Biochemist: Our target is a peptidase C39 domain-containing protein from Acetobacteraceae, possibly just one domain of it.

Target sequence: MARVAVVAAALLAGCATDVPGRDGAAAPGRVALTETATGGASLTLPVQDFRSRRFARTVRQRFDYSCGSAALATLLTYHYGMPTSEEEVLRDMMTHGDAERIRSAGFSLLDMRDYLARRGLRSNGYRLPLARLAQARIPGIALIDNNGYRHFVVVRGLSEDRVLIADPNLGTRTMPRVRFEEAWSGVLFVILDHPEIAQASFNLGEDWNVRPRAPGSLVREAMDRGLHGLGMPSPILLNGGEPPTRWFF

Starting minibinder: SSEELDELRLGVLMAMILGGRDELEEVIERARRRLEELDASDEELEEFFRRLLRSIRRVRRAGNPDAEEFEREARELRRYFRRWRRRRRR

Here is the predicted structure of the unmutated complex.
């Protein structure tokens, strides 16, 4: 077979067909990576039904710099049974942290650890390969870096080839394991208290029941690639700015 | 020092979970050294192991595939400290 890859490469390069669906029936989907060859056949599909599902169990961040507080609220609420709003976490961390640094660079893991300590919870960051998480079955917060855009997400599931995350900006979604491993620092931030509660909510079927994205969702994902460099979270800072080694205790 | 023991217990438990069966020998040996360094009383050591074993049983019920081995090793470590305390008091 002559490789469809040549046509697919042209389709990928030709994703410049931002054909707006301005007819008012639905927001125009930004083109899928393969849509240019088909004239964007899926461009007019509505996207709102899928968006509400993606945030059913993911706390949405309020500001570009607040993904850390939203990730904490998601972790506490949906993985530890401790209902927590992003607003309460944000307010607490802004009050006790360096608000100017936070607004410019985002929350640090130290900010998050200090917040949890004020709530009587112990936490730490651990460097580990992703394969170990499949065995441990512990949800935690990961810092991913997509071409300079650093973003906190909750890792809440893992399959053979995909990672299930709660993204404060995009909601619950999956990433290929290869792409996640490329973007991930290798540090998982975890709450040490009550691990059995957290383990009970790892790999929930309802969290995996994420429908394929409508064309608008695919366009949003491409736009996120174009928005790299905005709203950068702070570097990981623990015990003088370095993550703890494995088995630190 | 009650706080230090609570912190150690939580750290040991998480290291067992993250390390699994493959890392368990190292985790147990490090836990033994840290407990010896803390010079905890007999009552504190018993409470440490009681709480640790309770947590491991919860992790087992949550489906952790290595938790039976965690429990076995924690019991063996408790037995070690019961003997160690006896020698130290004499």
């Amino acid at each position: 077979m002559a490789r469809v890859a040549v046509v697919a490469a042209a389709l990928l390069a030709g994703c410049a067909t931002d054909v707006p669906g301005r007819d008012g029936a639905a927001a125009p989907g930004r083109v899928a990576l393969t849509e240019t060859a088909t004239g964007g056949a899926s461009l007019t599909l509505p996207v709102q039904d899928f968006r509400s599902r993606r945030f059913a169990r993911t706390v949405r961040q309020r500001f570009d710099y607040s993904c850390g507080s939203a990730a904490l609220a998601t972790l506490l609420t949906y993985h530890y049974g401790m209902p927590t709003s992003e607003e309460e976490v944000l307010r607490d961390m802004m009050t006790h942290g360096d608000a100017e640094r936070i607004r410019s660079a985002g929350f640090s893991l130290l900010d998050m650890r200090d917040y949890l300590a004020r709530r009587g919870l112990r936490s730490n960051g651990y460097r580990l390969p992703l394969a170990r998480l499949a065995q441990a079955r512990i949800p935690g917060i990961a810092l991913i870096d997509n071409n300079g855009y650093r973003h906190f997400v909750v890792v809440r599931g893992l399959s053979e080839d995909r990672v299930l995350i709660a993204d404060p900006n995009l909601g619950t979604r999956t990433m290929p394991r290869v792409r996640f491993e490329e973007a991930w620092s290798g540090v998982l931030f975890v709450i040490l208290d009550h691990p059995e509660i957290a383990q009970a909510s790892f790999n929930l079927g309802e969290d995996w029941n994420v429908r394929p994205r409508a064309p608008g969702s695919l366009v949003r994902e491409a736009m996120d690639r174009g928005l790299h460099g905005l709203g950068m979270p702070s570097p990981i800072l623990l015990n003088g700015g370095e993550p703890p080694t494995r088995w630190f205790f | 020092s009650s706080e230090e023991l609570d912190e150690l217990r939580l750290g040991v438990l998480m290291a067992m979970i993250l390390g699994g069966r493959d890392e368990l020998e190292e985790v147990i040996e490090r836990a033994r050294r840290r407990l010896e360094e803390l010079d905890a009383s007999d009552e504190e050591l018993e409470e440490f192991f009681r709480r640790l074993l309770r947590s491991i049983r919860r992790v087992r019920r949550a489906g952790n595939p290595d938790a039976e081995e965690f429990e076995r090793e924690a019991r063996e470590l408790r037995r070690y400290f019961r003997r160690w305390r006896r020698r130290r008091r004499r």

Where does the binder sit?

Structural biologist: On a hydrophobic patch that includes target Y126, I138, L192 and P195, bordered by charged residues and the aromatic tail bearing W247 and F249. Every structure and outcome here is a prediction, with no measured affinity behind it. The binder has 90 residues, so higher numbers always belong to the target.

Biochemist: The first candidate is D22A, in binder helix 2, where the aspartate forms a salt bridge with target R132. What happens?

Structural biologist: It is predicted to boost binding and becomes the current lead. Alanine makes no lasting target contact, so the gain may come from its greater preference for a helix.

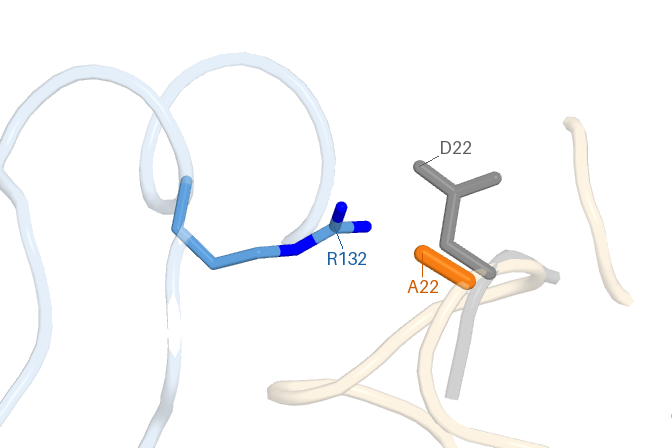
D22A beside target R132, with the old side chain gray, the new one orange and target residues blue. Only one of the repeated predictions is pictured each time, with dashes for its possible hydrogen bonds; the description keeps to bonds found in a majority of the models.

Biochemist: And E23K/V27A, on the same helix? In the current lead, E23 has no stable partner and V27 grazes target F249.

Structural biologist: The pair underperforms in silico. Neither new residue engages the target, the binder shifts, and its L8, V12 and A15 lose F249. That lost packing probably matters, but either mutation could be responsible.

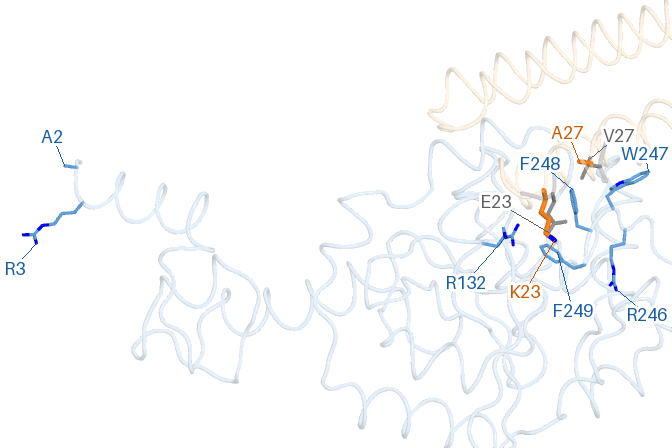
E23K/V27A with target residues including R132, R246, W247 and F249.

Biochemist: In helix 3, A62 rests against target E196. What does A62Q do?

Structural biologist: It is computed to be unfavorable. Glutamine still meets E196, while binder L18 gains I138 and E23 gains R246, so the contacts don't explain the decline.

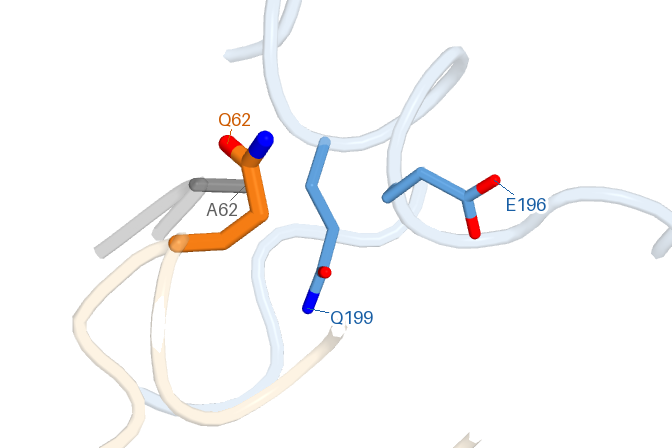
A62Q with target E196 and Q199.

Biochemist: What about G19A in helix 1, where glycine brushes target R132 and W247?

Structural biologist: That is inferior by the score, although alanine contacts W247 and makes a backbone hydrogen bond to R132. Perhaps this position needs glycine's backbone freedom.

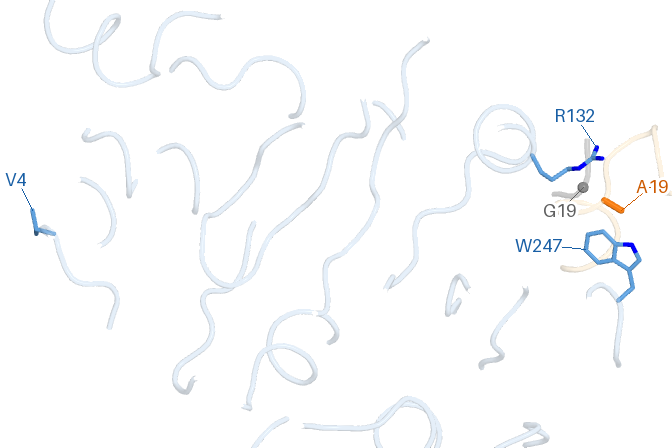
G19A with target V4, R132 and W247.

Biochemist: G11P/V27I alters helices 1 and 2, at two residues that lightly touch target F249. How does it fare?

Structural biologist: It ties with the current lead and isn't kept. Proline meets R122, L192 and F249, and isoleucine meets W247. Binder E7 adds a backbone hydrogen bond to R122, and V59 reaches P195. Proline's strain on a helix might offset these gains.

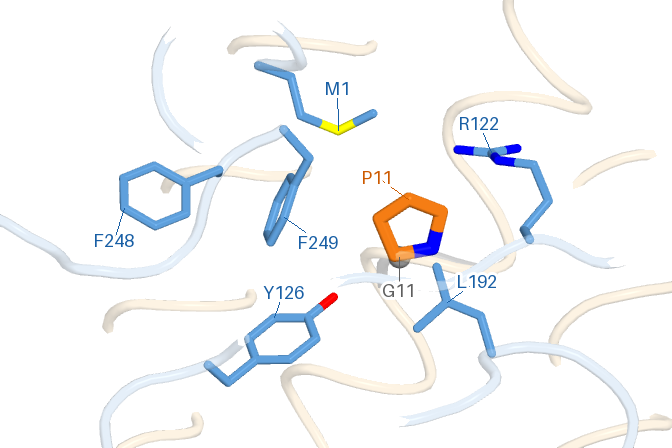
G11P with target residues including R122, L192 and F249.

Biochemist: V12, in helix 1, lies against target F249. What comes of V12T?

Structural biologist: It is predicted to diminish binding. Threonine only skims F249. It has valine's shape but trades a methyl for a hydroxyl, which likely suits the nonpolar ring less well.

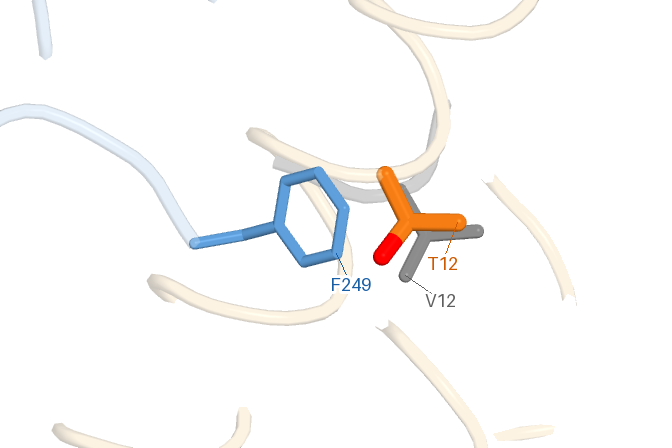
V12T with target F249.

Biochemist: And G11S/N64T? G11 grazes target F249, while N64, in a binder loop, brushes Q135, A136 and Q199.

Structural biologist: This candidate outperforms the current lead in silico and replaces it. Serine settles against F249, and threonine hydrogen-bonds to Q199. Binder E23 also gains R246, and V59 gains P195 and E196. Firmer contact in both regions plausibly helps, though neither mutation can be credited alone.

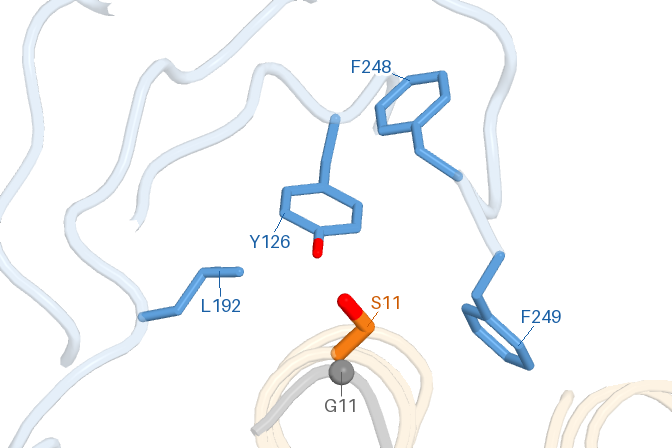
G11S with target Y126, L192, F248 and F249.

Biochemist: Binder E23 now lies against target R246 and W247, forming a salt bridge with the arginine. What about E23F?

Structural biologist: It is computed to be neutral, so glutamate stays. Phenylalanine keeps W247 without the bridge, binder V27 moves from W247 to F249, and G63 gains a backbone hydrogen bond to R137. Aromatic packing may compensate for the lost charge pair.

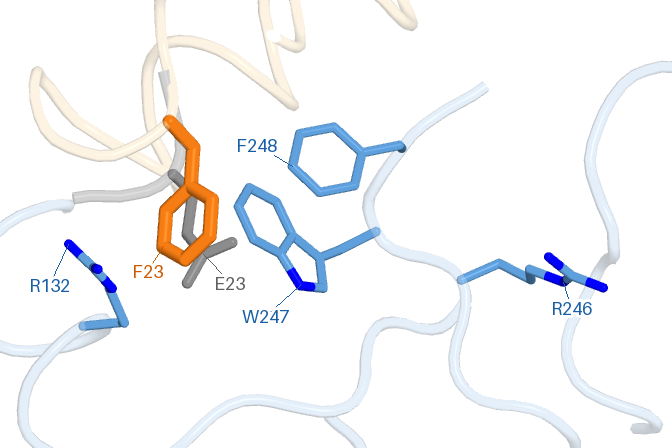
E23F with target R132, R246, W247 and F248.

Biochemist: Binder loop residue D66 has no consistent target contact. How does D66Y compare?

Structural biologist: It is level by the score and isn't adopted. Tyrosine just reaches Q135, while binder I17 loses I138 and E26 loses W247. The ring probably sits too far out to bury much surface.

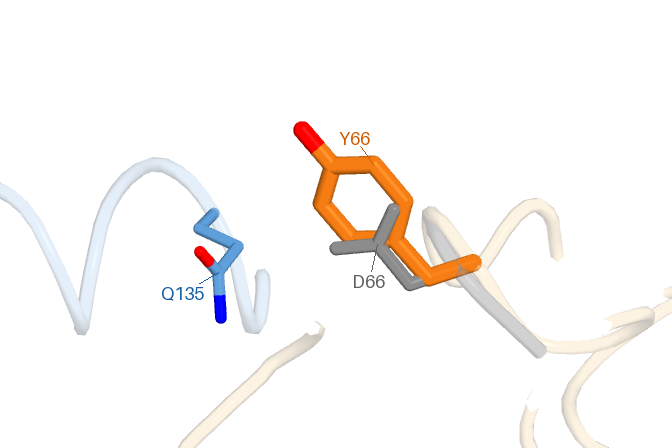
D66Y with target Q135.

Biochemist: E23T/P65L replaces the glutamate beside target R246 and W247, and a loop proline resting on Q135. The result?

Structural biologist: It is far inferior by the score. Threonine merely grazes R132, leucine finds no stable partner, and binder L18 and E26 lose W247. A looser hold on the tryptophan, a more flexible loop, or both could be the cause.

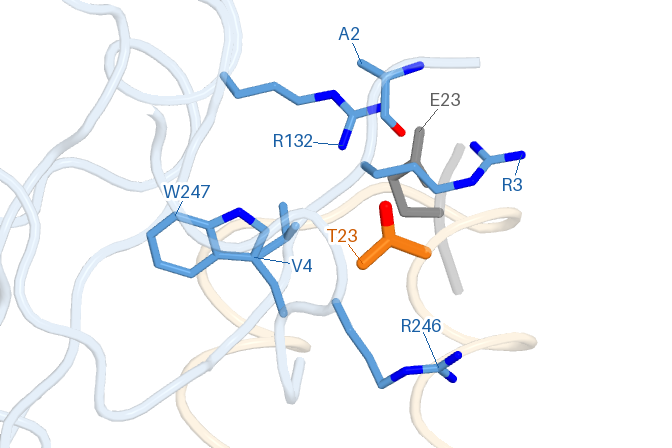
E23T with target residues including R132, R246 and W247.

Biochemist: Binder A22 has no steady partner on the target. What does A22E do?

Structural biologist: Predicted binding hardly changes, and alanine stays. Glutamate restores the salt bridge to R132, while binder I17 loses I138. Both glutamate and alanine favor helices more than aspartate does, so backbone preference may matter more here than charge.

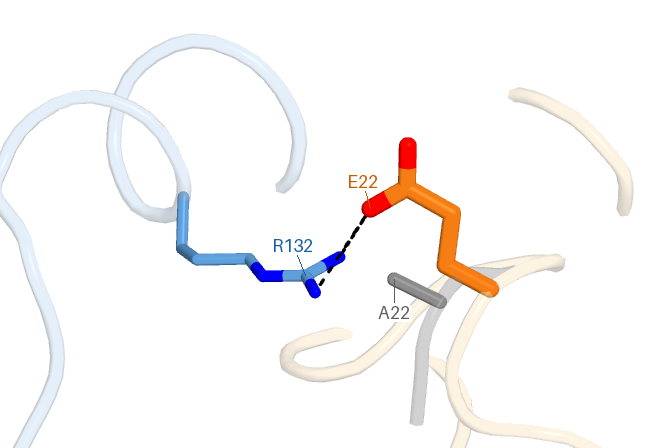
A22E with target R132.

Biochemist: I17, in helix 1, sits among target A136, I138 and P195, with a backbone hydrogen bond to R132. And I17W?

Structural biologist: It is computed to be strongly unfavorable. The binder can't be placed reliably, so there are no new contacts to interpret. The indole is probably too bulky for the space isoleucine fills.

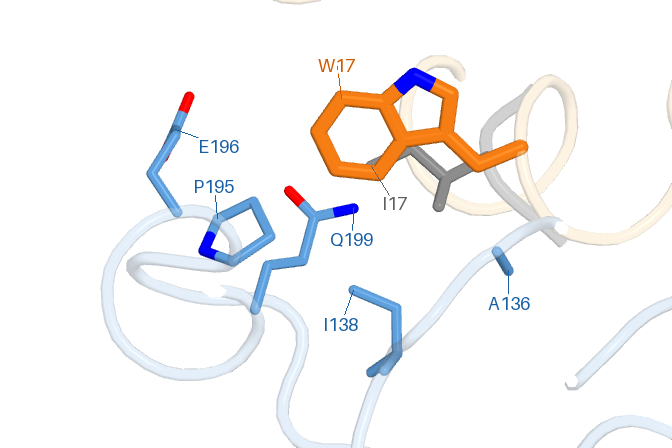
I17W with target residues including A136, I138 and P195.

Biochemist: What of A22E/I28S, at two helix 2 positions without lasting target contacts?

Structural biologist: It matches the current lead in silico and is set aside. Binder E22 and E23 both form salt bridges with R132, but L18 loses its backbone hydrogen bond there and I17 loses I138. Serine stays off the target. The gains and losses may cancel.

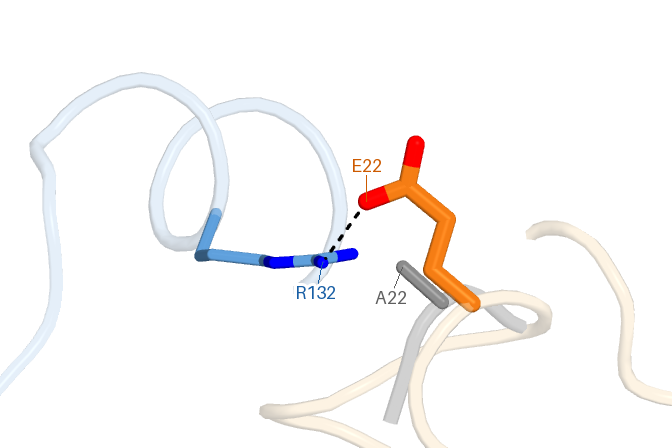
A22E with target R132.

Biochemist: And E23F/V27I? Both original residues touch target W247, and E23 also pairs with R246.

Structural biologist: The two designs are comparable by the score, so the current lead stands. Phenylalanine has no stable contact, isoleucine skims F249, and binder E26 loses W247. The contacts don't explain why this is tolerated.

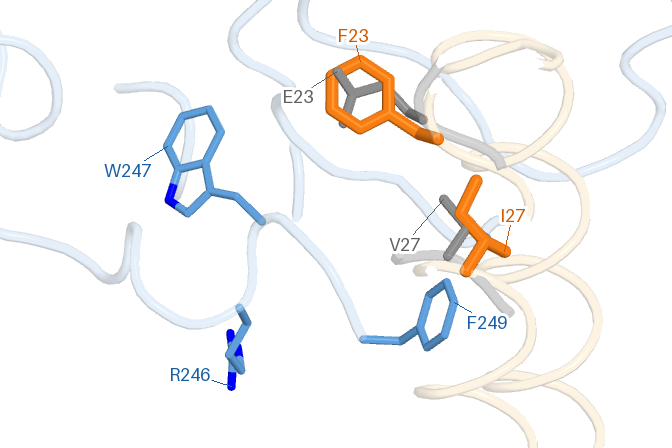
E23F/V27I with target R246, W247 and F249.

Biochemist: R30, in helix 2, lies along target W247 and F249 and hydrogen-bonds to their backbone. What happens with R30G?

Structural biologist: It is predicted to leave binding about the same and isn't carried forward. Glycine only brushes F249, while binder G63 gains a backbone hydrogen bond to R137. The arginine's bonds may be worth little if water can readily replace them.

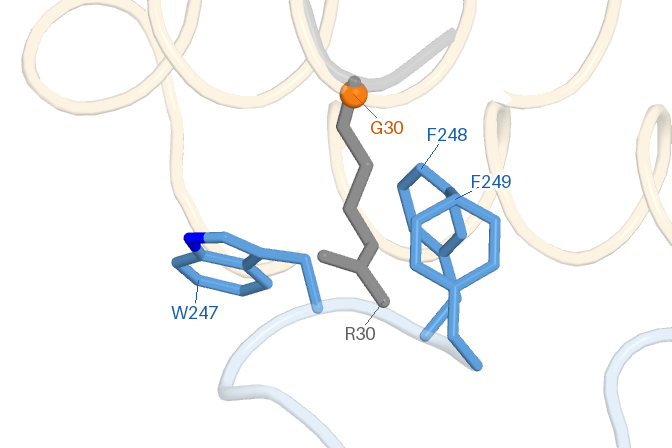
R30G with target W247, F248 and F249.

Biochemist: How about E23F/D42A? E23 contacts target R246 and W247, while D42, in helix 3, has no regular partner there.

Structural biologist: It draws even in silico and isn't kept. Phenylalanine now meets G231 and M232, and alanine stays unengaged. Binder L18 gains P233 and E26 gains M232, while A15, L18 and V27 lose W247. One nonpolar surface seems to substitute for another.

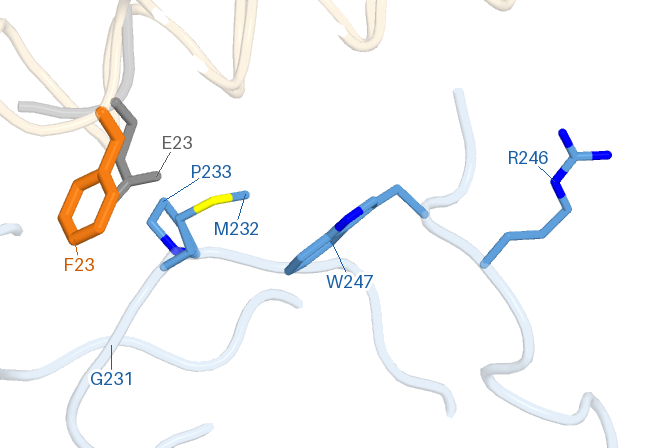
E23F with target G231, M232, P233, R246 and W247.

Biochemist: Which design is best overall?

Structural biologist: The one carrying G11S/D22A/N64T. It is far superior to the start by the score, and its interface is predicted with confidence.

Final sequence: SSEELDELRLSVLMAMILGGRAELEEVIERARRRLEELDASDEELEEFFRRLLRSIRRVRRAGTPDAEEFEREARELRRYFRRWRRRRRR

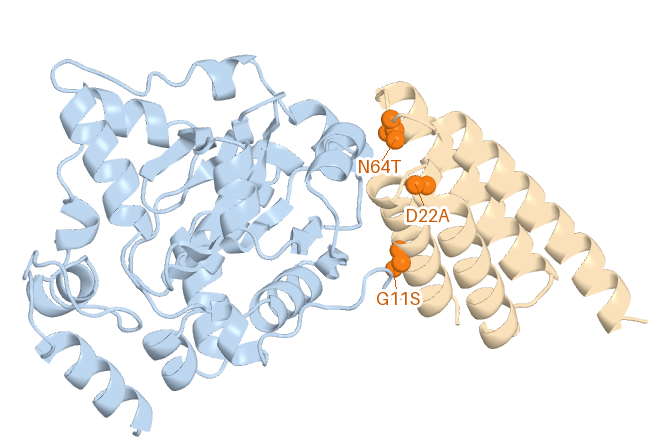
The final complex, with the target pale blue, the binder pale orange and side chains that differ from the start as orange spheres.

Biochemist: So what does this target want from a binder?

Structural biologist: The predictions favor a hydrophobic face on helix 1. Binder L10, L13, M14, I17 and L18 cover the patch around target Y126, I138, L192 and P195, while binder L8, V12 and A15 hold F249. Helix 2 meets W247 through E23, E26, V27 and R30, although phenylalanine at 23 or glycine at 30 is tolerated. They also favor a helix-friendly residue at binder position 22, and serine at 11 together with a threonine at 64 that hydrogen-bonds to target Q199.

On the binder, they disfavor tryptophan's bulk at 17, polar threonine at 12, enlarging G19 or A62, and the pairs E23K/V27A and E23T/P65L, both of which loosen contact with the target's aromatic tail. Extra salt bridges to target R132 bring no computed gain, so preserving snug nonpolar packing appears to matter more.